# Mutating a minibinder against a DUF4240 domain-containing protein

The target is a DUF4240 domain-containing protein from Micrococcales.

Target sequence, possibly a single domain: MDRDRMCEIVDGVRARGGGDVDRMAVELFDTLCGLGADEVVAFHRECGRQHRRMFVHPLWCAGDFAIGPLGDDLFADLRTHLLFRGLEVVDEVLADLDALAGYLPADLDEVCLAHELAAAAPDAYQYLTGVDLYEAYPRLAASDLPDGHPLGAVLDPVRYAEVLPRLARWRRRRTPSGSRRHGGF

Starting binder: MSLEELEEIYRFLATAIQRITFVINVISLGIKNLEEAYEETGDPKYKEEIEVLEEIRDELMEILKELLRALRKVSLEIRKKRLEERRRERR

Modelled complex:
């Protein structure tokens, strides 16, 4: 699926959903159900390609710094969250990790809700064809890199505030400064 | 609605989706076989049978769409409820 078509679908869903995951999940499913089955597969392949672009140590480290330790599932949810903020957002964050500060939800626990957006293409494919997407296309189940290893350098945690100053400032505003008055944890 | 009740509803919807999808596949195979029989024989009775099966399949596909919507809503509610429980445990 070409980039302009991908942007049209994603940006349209975000506009109609008003940035609300509940509404966006419905809007995405309805939009994909109006496509051909081959177009739904092409959309899902493009989502997988964007996930692979974002499967890099620097982004994972920035997420760890902002949100706390990310497991595989929550990092996948963060990548889905960014994707449905727009392909331009994905490009911006990959070019400058500090830009992540502008795209995190106020309640960071809500990043996991983006998981429901990832189900829309498999659901639409099942509606359109009566077939499970991953039975028809087993390779699509491997959305990350085949060997499971992120690309790029691991960021030194000691240097997060130095290299990610916007993200550090965003994190301080979200975290009550009074938590330091206890002398520790 | 409790998390246990939501999870039960989720399992019911997932089962219903699986069963309806199976029936839709059987109907689609039957239509394909009737299309082949029509091409071989020219007998218009096969076209009449195809039309009946297509109507039934269309109705089942609309039901499947609504079940998929419901499953997604229930799944999202489960995630929200688990998140609320984690927040209360952290105080």
């Amino acid at each position: 699926m070409d980039r302009d078509r991908m942007c049209e679908i994603v940006d349209g869903v975000r506009a109609r959903g008003g940035g609300d995951v509940d509404r966006m999940a419905v809007e995405l499913f309805d939009t994909l159900c109006g496509l051909g089955a081959d177009e739904v597969v092409a959309f899902h392949r493009e989502c997988g390609r964007q996930h692979r672009r974002m499967f890099v140590h620097p982004l994972w480290c920035a997420g760890d710094f902002a949100i706390g330790p990310l497991g595989d599932d929550l990092f996948a949810d963060l990548r889905t969250h960014l994707l449905f903020r727009g392909l331009e957002v994905v490009d911006e964050v990959l070019a400058d990790l500090d830009a992540l500060a502008g795209y995190l939800p106020a309640d960071l626990d809500e990043v996991c809700l983006a998981h429901e957006l990832a189900a829309a293409a498999p659901d639409a494919y099942q509606y359109l064809t009566g077939v499970d997407l991953y039975e028809a296309y087993p390779r699509l189940a491997a959305s990350d890199l085949p060997d499971g290893h992120p690309l790029g350098a691991v960021l030194d945690p000691v240097r997060y505030a130095e290299v990610l100053p916007r993200l550090a400032r965003w994190r301080r505003r979200r975290t009550p400064s009074g938590s330091r008055r206890h002398g520790g944890f | 609605m409790s998390l246990e009740e939501l999870e039960e509803i989720y399992r019911f919807l997932a089962t219903a989706i699986q069963r309806i999808t199976f029936v839709i596949n059987v109907i689609s195979l039957g239509i394909k076989n009737l299309e082949e029989a029509y091409e071989e024989t020219g007998d218009p009775k096969y076209k009449e049978e195809i039309e009946v099966l297509e109507e039934i399949r269309d109705e089942l596909m609309e039901i499947l769409k609504e079940l998929l919507r419901a499953l997604r809503k229930v799944s999202l509610e489960i995630r929200k409820k688990r998140l609320e429980e984690r927040r209360r445990e952290r105080r």

All structures and binding outcomes here are computed predictions, and none has been checked by experiment.

## Along the binder's second helix

Q: Step 1 is L83F, late in the binder's second helix, where Leu83 rests against the target's Asp109 and Glu110. Is predicted binding up, down or flat?

A: Down. The variant cannot be placed on the target with confidence, so its contacts are unknown. A rigid aromatic ring may fit this spot less well than leucine. The starting sequence remains the working design.

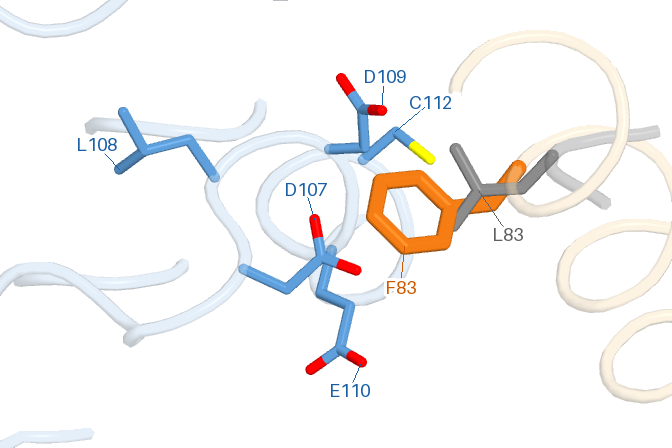
L83F overlaid on the earlier pose near the target's Asp109 and Glu110, with the old side chain gray, the new one orange and target residues blue. Dashes in these pictures mark polar contacts in a single prediction; the discussion ignores those that don't recur across predictions.

Q: Step 2 is K65S. Lys65, earlier in the same helix, lies against the target's Phe29 and Tyr127. Is the mutation predicted to make a weaker binder?

A: Yes, weaker, and Lys65 stays. No reliable binding arrangement emerges. Lysine has a long hydrocarbon stem that can cover aromatic rings, and serine is probably too short to do that job.

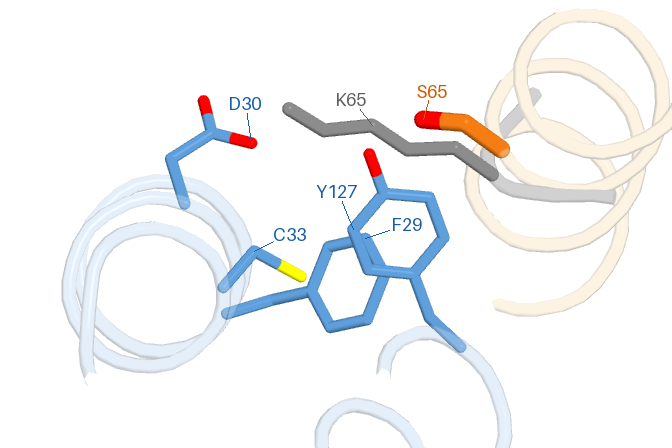
K65S overlaid on the earlier pose, with the target's Phe29, Asp30, Cys33 and Tyr127.

Q: Step 3 is M61Q. The binder's Met61, also in the second helix, only grazes the target's Tyr127 and Leu128. Is this likely to strengthen modelled binding?

A: Yes, likely, and M61Q enters the working design. Gln61 just brushes the target's Tyr127. Farther along, the binder's Arg79 gains packing against the target's Cys112 and Leu113 while losing it against Glu116, and the binder's Leu83 trades the target's Glu110 for Cys112. A polar amide may suit this peripheral position, but the local contacts do not explain the gain.

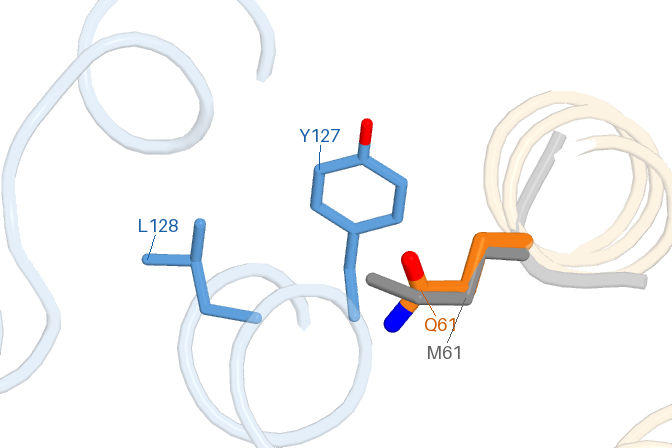
M61Q beside the target's Tyr127 and Leu128.

Q: Step 4 pairs L83F with R86Q, late in the second helix. The binder's Leu83 now touches the target's Asp109 and Cys112, and its Arg86 only skims that cysteine. Does computed binding go up, go down or stay flat?

A: Down, so the pair is dropped. Phe83 meets the target's Leu74 and Cys112, and Gln86 has no lasting partner. The hydrogen bond from the binder's Ser75 moves from the target's Glu116 to His115. The ring is the likelier cause, given step 1, though this step cannot separate the mutations.

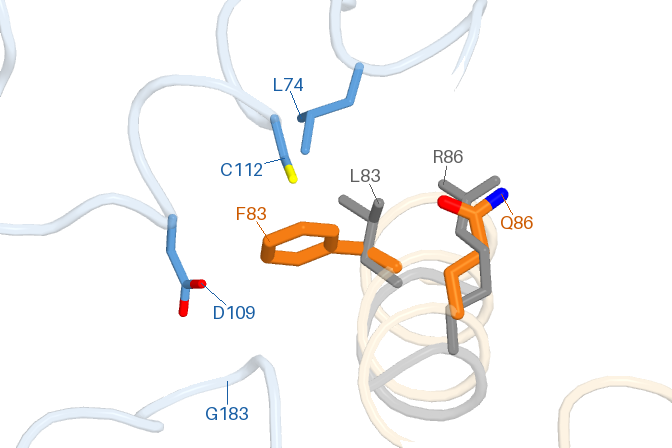
L83F and R86Q, with the old binder overlaid on the new pose, near the target's Leu74, Asp109 and Cys112.

## The edges and centre of the interface

Q: Step 5 combines T21S and R86Q. Thr21, in the binder's first helix, hydrogen-bonds to the target's Gln126 and sits against Gly130, while the binder's Arg86 skims the target's Cys112. Does the pair weaken predicted binding?

A: No, it strengthens it, and both mutations are carried forward. Ser21 keeps threonine's contacts, Gln86 makes no steady contact, and the binder's Leu64 picks up the target's Gln126. The hydroxyl at position 21 seems sufficient without threonine's methyl group, but neither mutation can be credited alone.

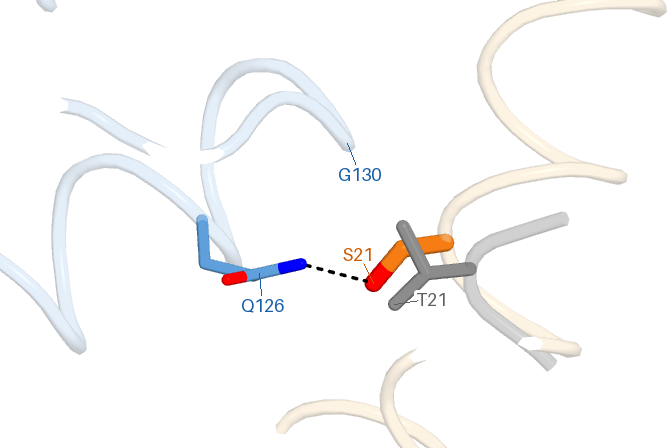
T21S beside the target's Gln126 and Gly130.

Q: Step 6 applies L83F to this updated design, in which Leu83 still rests on the target's Asp109 and Cys112. Is stronger binding expected?

A: No, probably weaker, and leucine stays. Phe83 touches the target's Leu74, Leu108 and Cys112 but leaves Asp109. The binder's Arg79 loses the target's Leu113, although the binder's Lys65 gains a salt bridge to the target's Asp30. The ring may reach its hydrophobic partners at the expense of the surrounding fit.

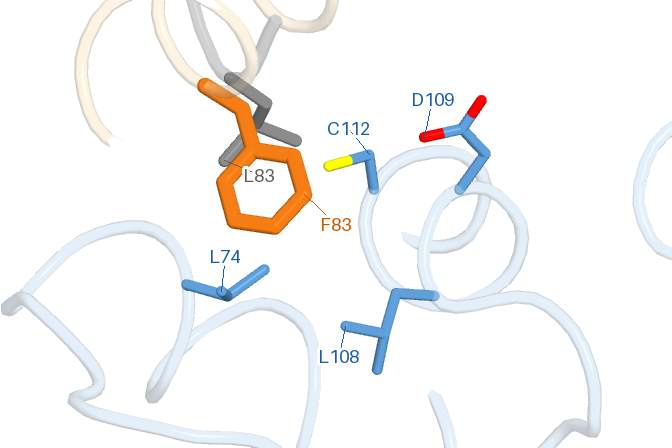
L83F, with the old binder overlaid on the new pose, among the target's Leu74, Leu108, Asp109 and Cys112.

Q: Step 7 makes F22N and R72K. Phe22, in the binder's first helix, has no steady target contact. Arg72, in its second, lies against the target's Glu116 and forms salt bridges with Glu116 and Asp123. Up, down or flat for predicted binding?

A: Far down, and neither is kept. Lys72 retains both salt bridges, hydrogen-bonds to the target's Glu116 backbone and touches its Ala25, Phe29 and Ala120. Asn22 finds no partner, and the binder's Leu64 loses the target's Gln126. These contacts do not explain so large a drop. Arginine's shape may matter, or Phe22 may support the binder's own fold.

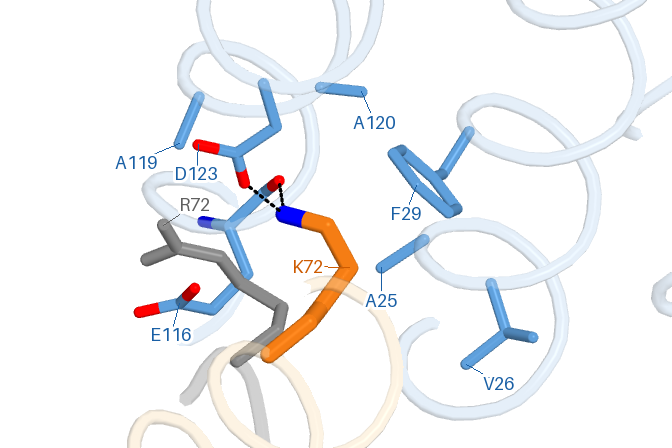
R72K among the target's Ala25, Phe29, Glu116, Ala120 and Asp123.

Q: Step 8 is S75V. Ser75, in the middle of the binder's second helix, hydrogen-bonds to the target's Glu116. Does valine make this a weaker binder in the prediction?

A: Yes, much weaker, so Ser75 stays. The complex has no dependable predicted arrangement. Valine's side chain cannot donate a hydrogen bond, and it would probably crowd the target's carboxylate with methyl groups. Its branching close to the backbone is also a poor match for a tight spot on a helix.

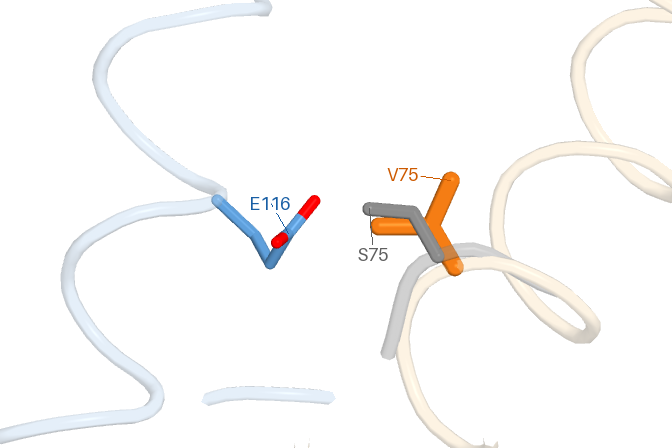
S75V overlaid on the earlier pose beside the target's Glu116.

Q: Step 9 brings L64R and L76F to the second helix. The binder's Leu64 contacts the target's Gln126 and Tyr127, and its Leu76 nestles among the target's Asp22, Leu113 and Glu116. Are they likely to strengthen computed binding?

A: No, they probably weaken it greatly, and both are discarded. The variant's position on the target is too uncertain for its contacts to be read. A charge at position 64 or a bulky ring at 76 could spoil the packing that leucine provides, and either or both may be responsible.

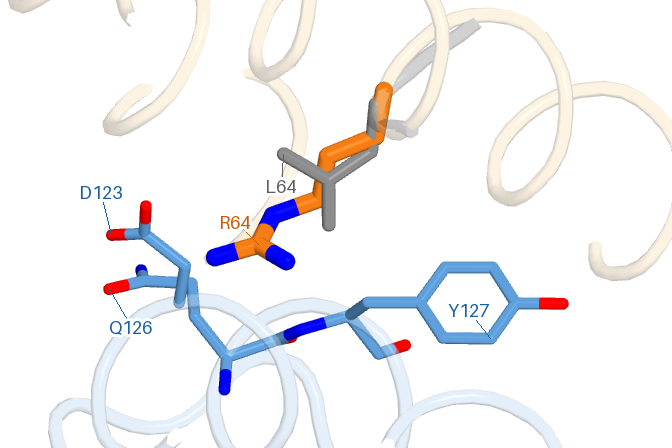
L64R overlaid on the earlier pose, with the target's Asp123, Gln126 and Tyr127.

## The first helix and the flanks of the second

Q: Step 10 is I17M. Ile17, in the binder's first helix, leans on the target's Gln126. Is modelled binding afterwards up, down or flat?

A: Sharply down, and Ile17 is retained. The binder adopts a different pose, in which Met17 has no steady contact with the target. Both residues are hydrophobic, so the loss may come from exchanging a compact, branched shape for a long, flexible one.

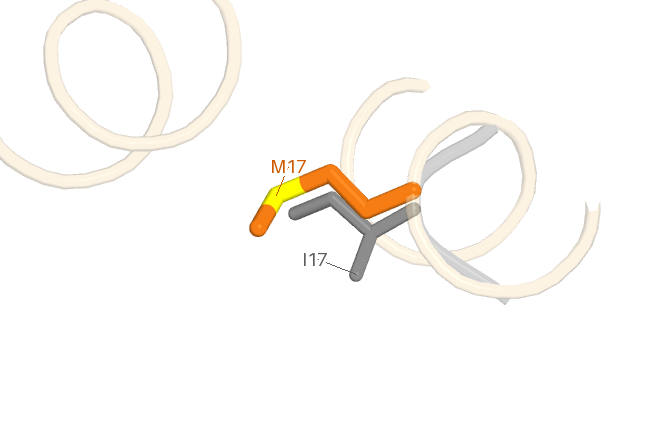
I17M, with the old binder overlaid on the new pose and no target residue near enough to draw.

Q: Step 11 joins E62F and L83M, on opposite flanks of the second helix's contact area. The binder's Glu62 lightly touches the target's Tyr127, and its Leu83 sits on the target's Asp109 and Cys112. Is a weaker binder predicted?

A: Yes, weaker, and the working design is unchanged. Phe62 makes no lasting contact. Met83 keeps leucine's partners and adds the target's Leu113, while the binder's Leu64 loses the target's Gln126. An aromatic ring without a partner may be a liability, but the methionine could equally be the cause.

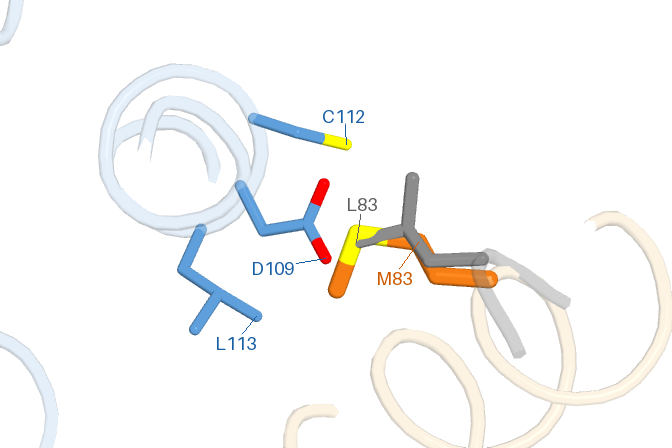
L83M beside the target's Asp109, Cys112 and Leu113.

Q: Step 12 combines F22I and L83V. The binder's Phe22, in the first helix, has no regular partner on the target, and its Leu83 contacts the target's Asp109 and Cys112. Is the pair likely to improve predicted binding?

A: No, it probably weakens it a great deal, and neither mutation is adopted. No trustworthy pose is found. Valine may be too short to replace leucine, and it favors helices less. As in step 7, a large drop accompanies the loss of Phe22, which hints at a structural role without isolating one.

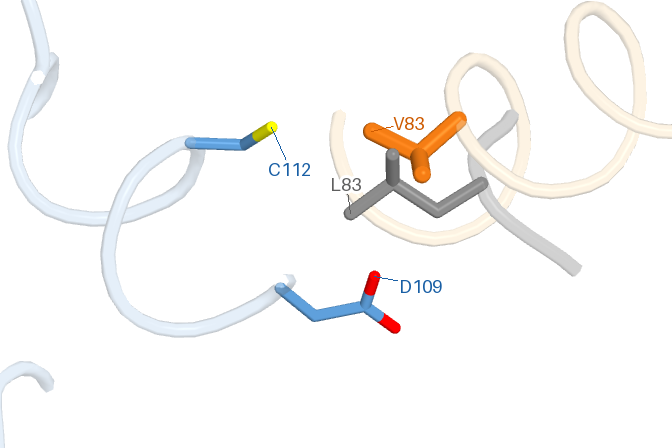
L83V overlaid on the earlier pose, with the target's Asp109 and Cys112.

Q: Step 13 is N25Q. In the working design, Asn25 of the first helix makes only glancing contact with the target's Thr129, Gly130 and Val131, where a helix gives way to a loop. Up, down or flat for computed binding?

A: Up, and N25Q joins the working design. Gln25 hydrogen-bonds to the backbone of the target's Gly130 and settles against Gly130 and Val131. At the other end of the interface, the binder's Arg90 gains a salt bridge to the target's Asp109. The extra methylene probably lets the same amide group reach the loop more comfortably.

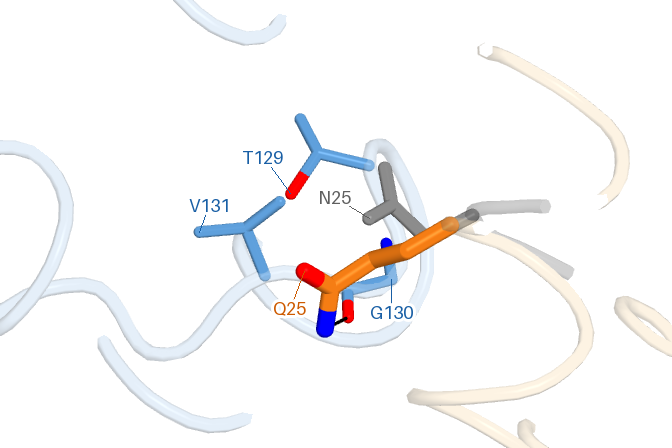
N25Q beside the target's Thr129, Gly130 and Val131.

## The target's aromatic and acidic patches

Q: Step 14 makes K65L and R79D in the second helix. The binder's Lys65 covers the target's Phe29, Cys33 and Tyr127. The binder's Arg79 lies against the target's Leu113 and His115, hydrogen-bonds to that histidine and forms a salt bridge with Glu116. Do these mutations weaken modelled binding?

A: Yes, by a wide margin, and both are set aside. Leu65 keeps the aromatic partners but loses the target's Cys33. Asp79 still reaches the target's Leu113 and His115, but puts a negative charge beside Glu116. The binder's Arg90 also loses its salt bridge. Repulsion is a plausible cause, although R79D is not tested alone.

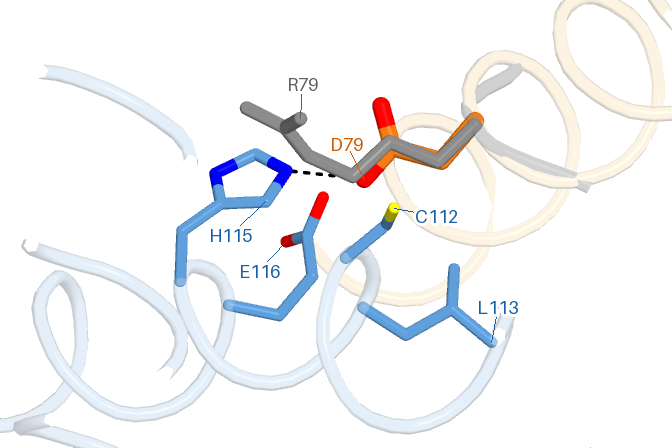
R79D among the target's Cys112, Leu113, His115 and Glu116.

Q: Step 15 tries L83F with the binder's Gln25 in place. Its Leu83 now rests on the target's Asp109 alone. Is binding expected to strengthen?

A: No, it probably becomes much weaker, and Leu83 remains. Phe83 touches the target's Cys112 and Phe185. The binder's Arg79 switches its salt bridge from the target's Glu116 to Asp77, and the binder's Arg87 loses its bridge to the target's Asp107. Phenylalanine fares worse in every background tried, perhaps because making room for it disturbs neighbouring contacts.

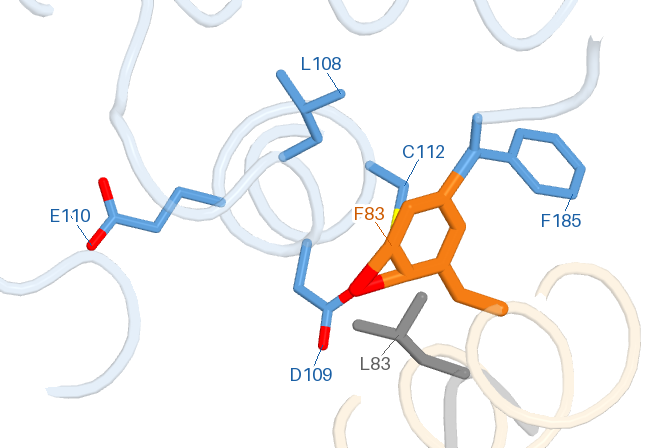
L83F near the target's Asp109, Cys112 and Phe185.

Q: Step 16 is L68D. Leu68, in the binder's second helix, fits among the target's Phe29, Asp123 and Tyr127. Does predicted binding move up, move down or stay flat?

A: It moves steeply down, so Leu68 is kept. The binder takes a different pose, and Asp68 holds no steady target contact. In the earlier pose, a carboxylate would have to shed water between aromatic rings while facing another acid, which probably makes that arrangement too costly.

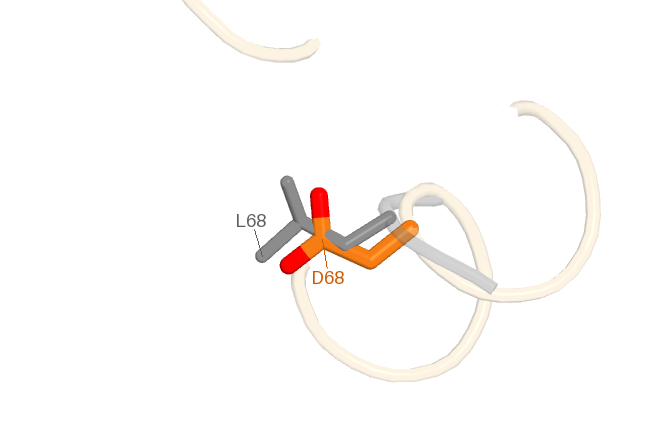
L68D, with the old binder overlaid on the new pose and no target residue within drawing range.

Q: Step 17 is R72M. The binder's Arg72, central to the interface, lies along the target's Glu116 and Ala119 and forms salt bridges with Glu116 and Asp123. Is methionine predicted to give a weaker binder?

A: Yes, a far weaker one, and Arg72 stays. Met72 turns to the target's Ala25, Val26, Phe29 and Ala120, and both salt bridges vanish. The binder's Ser21 and Gln25 also lose their packing against the target's Gly130 loop. Hydrophobic contact apparently cannot replace the charge pairing. Step 7 leaves open whether lysine would suffice, since position 22 changes there too.

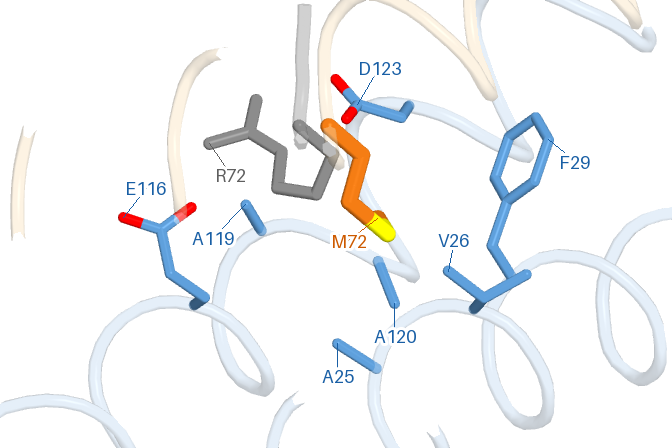
R72M among the target's Ala25, Val26, Phe29, Glu116, Ala120 and Asp123.

Q: Step 18 is K80W. Lys80, in the binder's second helix, forms a salt bridge with the target's Asp22 and lies against Leu113. Is tryptophan likely to strengthen modelled binding?

A: No, it probably weakens it severely, and it is not kept. The pose shifts, leaving Trp80 just brushing the target's Asp109, Arg181 and His182. The binder's Arg79 trades the target's Glu116 for Asp77, and the binder's Arg90 loses its salt bridge. A bulky, neutral ring seems unable to replace lysine's slim stem and charged tip.

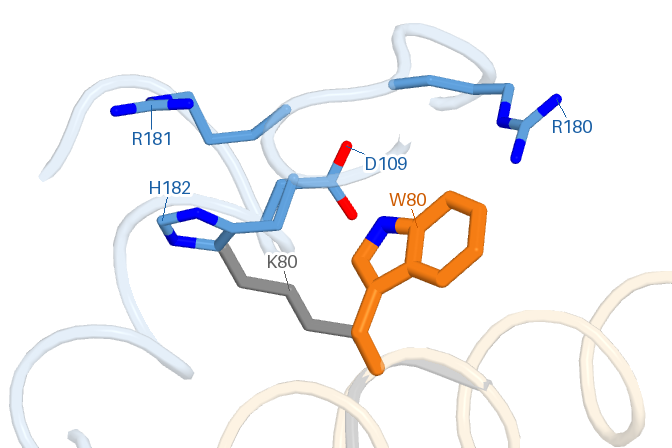
K80W, with the old binder overlaid on the new pose, near the target's Asp109, Arg181 and His182.

## The whole interface

The best design carries T21S, N25Q, M61Q and R86Q. It is predicted to bind far better than the starting binder, and its interface is modelled with confidence.

Final binder: MSLEELEEIYRFLATAIQRISFVIQVISLGIKNLEEAYEETGDPKYKEEIEVLEEIRDELQEILKELLRALRKVSLEIRKKRLEEQRRERR

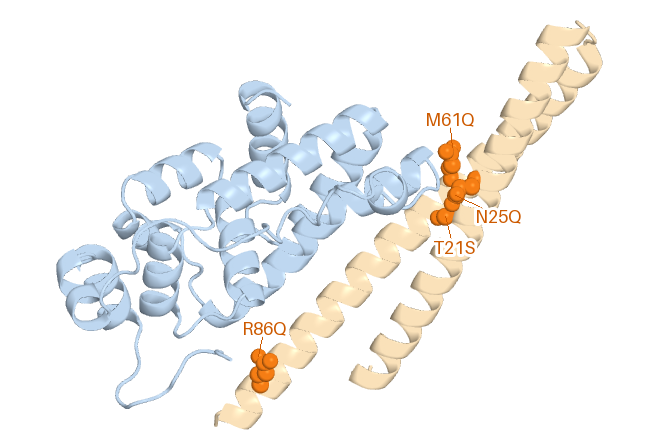
The final complex, with the target pale blue, the binder pale orange and the side chains changed by T21S, N25Q, M61Q and R86Q as orange spheres.

The predictions favor a second helix that matches the target's aromatic patch with hydrocarbon and its acids with positive charge. The binder's Leu64, Leu68 and the stem of Lys65 together cover the target's Phe29 and Tyr127. The binder's Arg72, Arg79 and Lys80 pair with the target's Asp123, Glu116 and Asp22, and its Arg69, Arg87 and Arg90, never mutated here, add further salt bridges. Between these charges, the favored residues are a small hydrogen-bond donor at 75 and leucines at 76 and 83.

On the binder's first helix, the predictions favor isoleucine at 17, a hydroxyl at 21 for the target's Gln126, and glutamine at 25 to reach the target's Gly130 backbone. Glutamine also suits peripheral position 61 and appears acceptable at 86. Keeping the binder's Phe22 is prudent, though the evidence comes only from paired mutations.

The changes to avoid, by these predictions, are an acid at binder position 68, a short side chain at 65, loss of the charge at 72, valine at 75, and large aromatic rings at 80 or 83. An acid at 79, a ring at 76 and a charge at 64 are also suspect, but each is seen only alongside another mutation.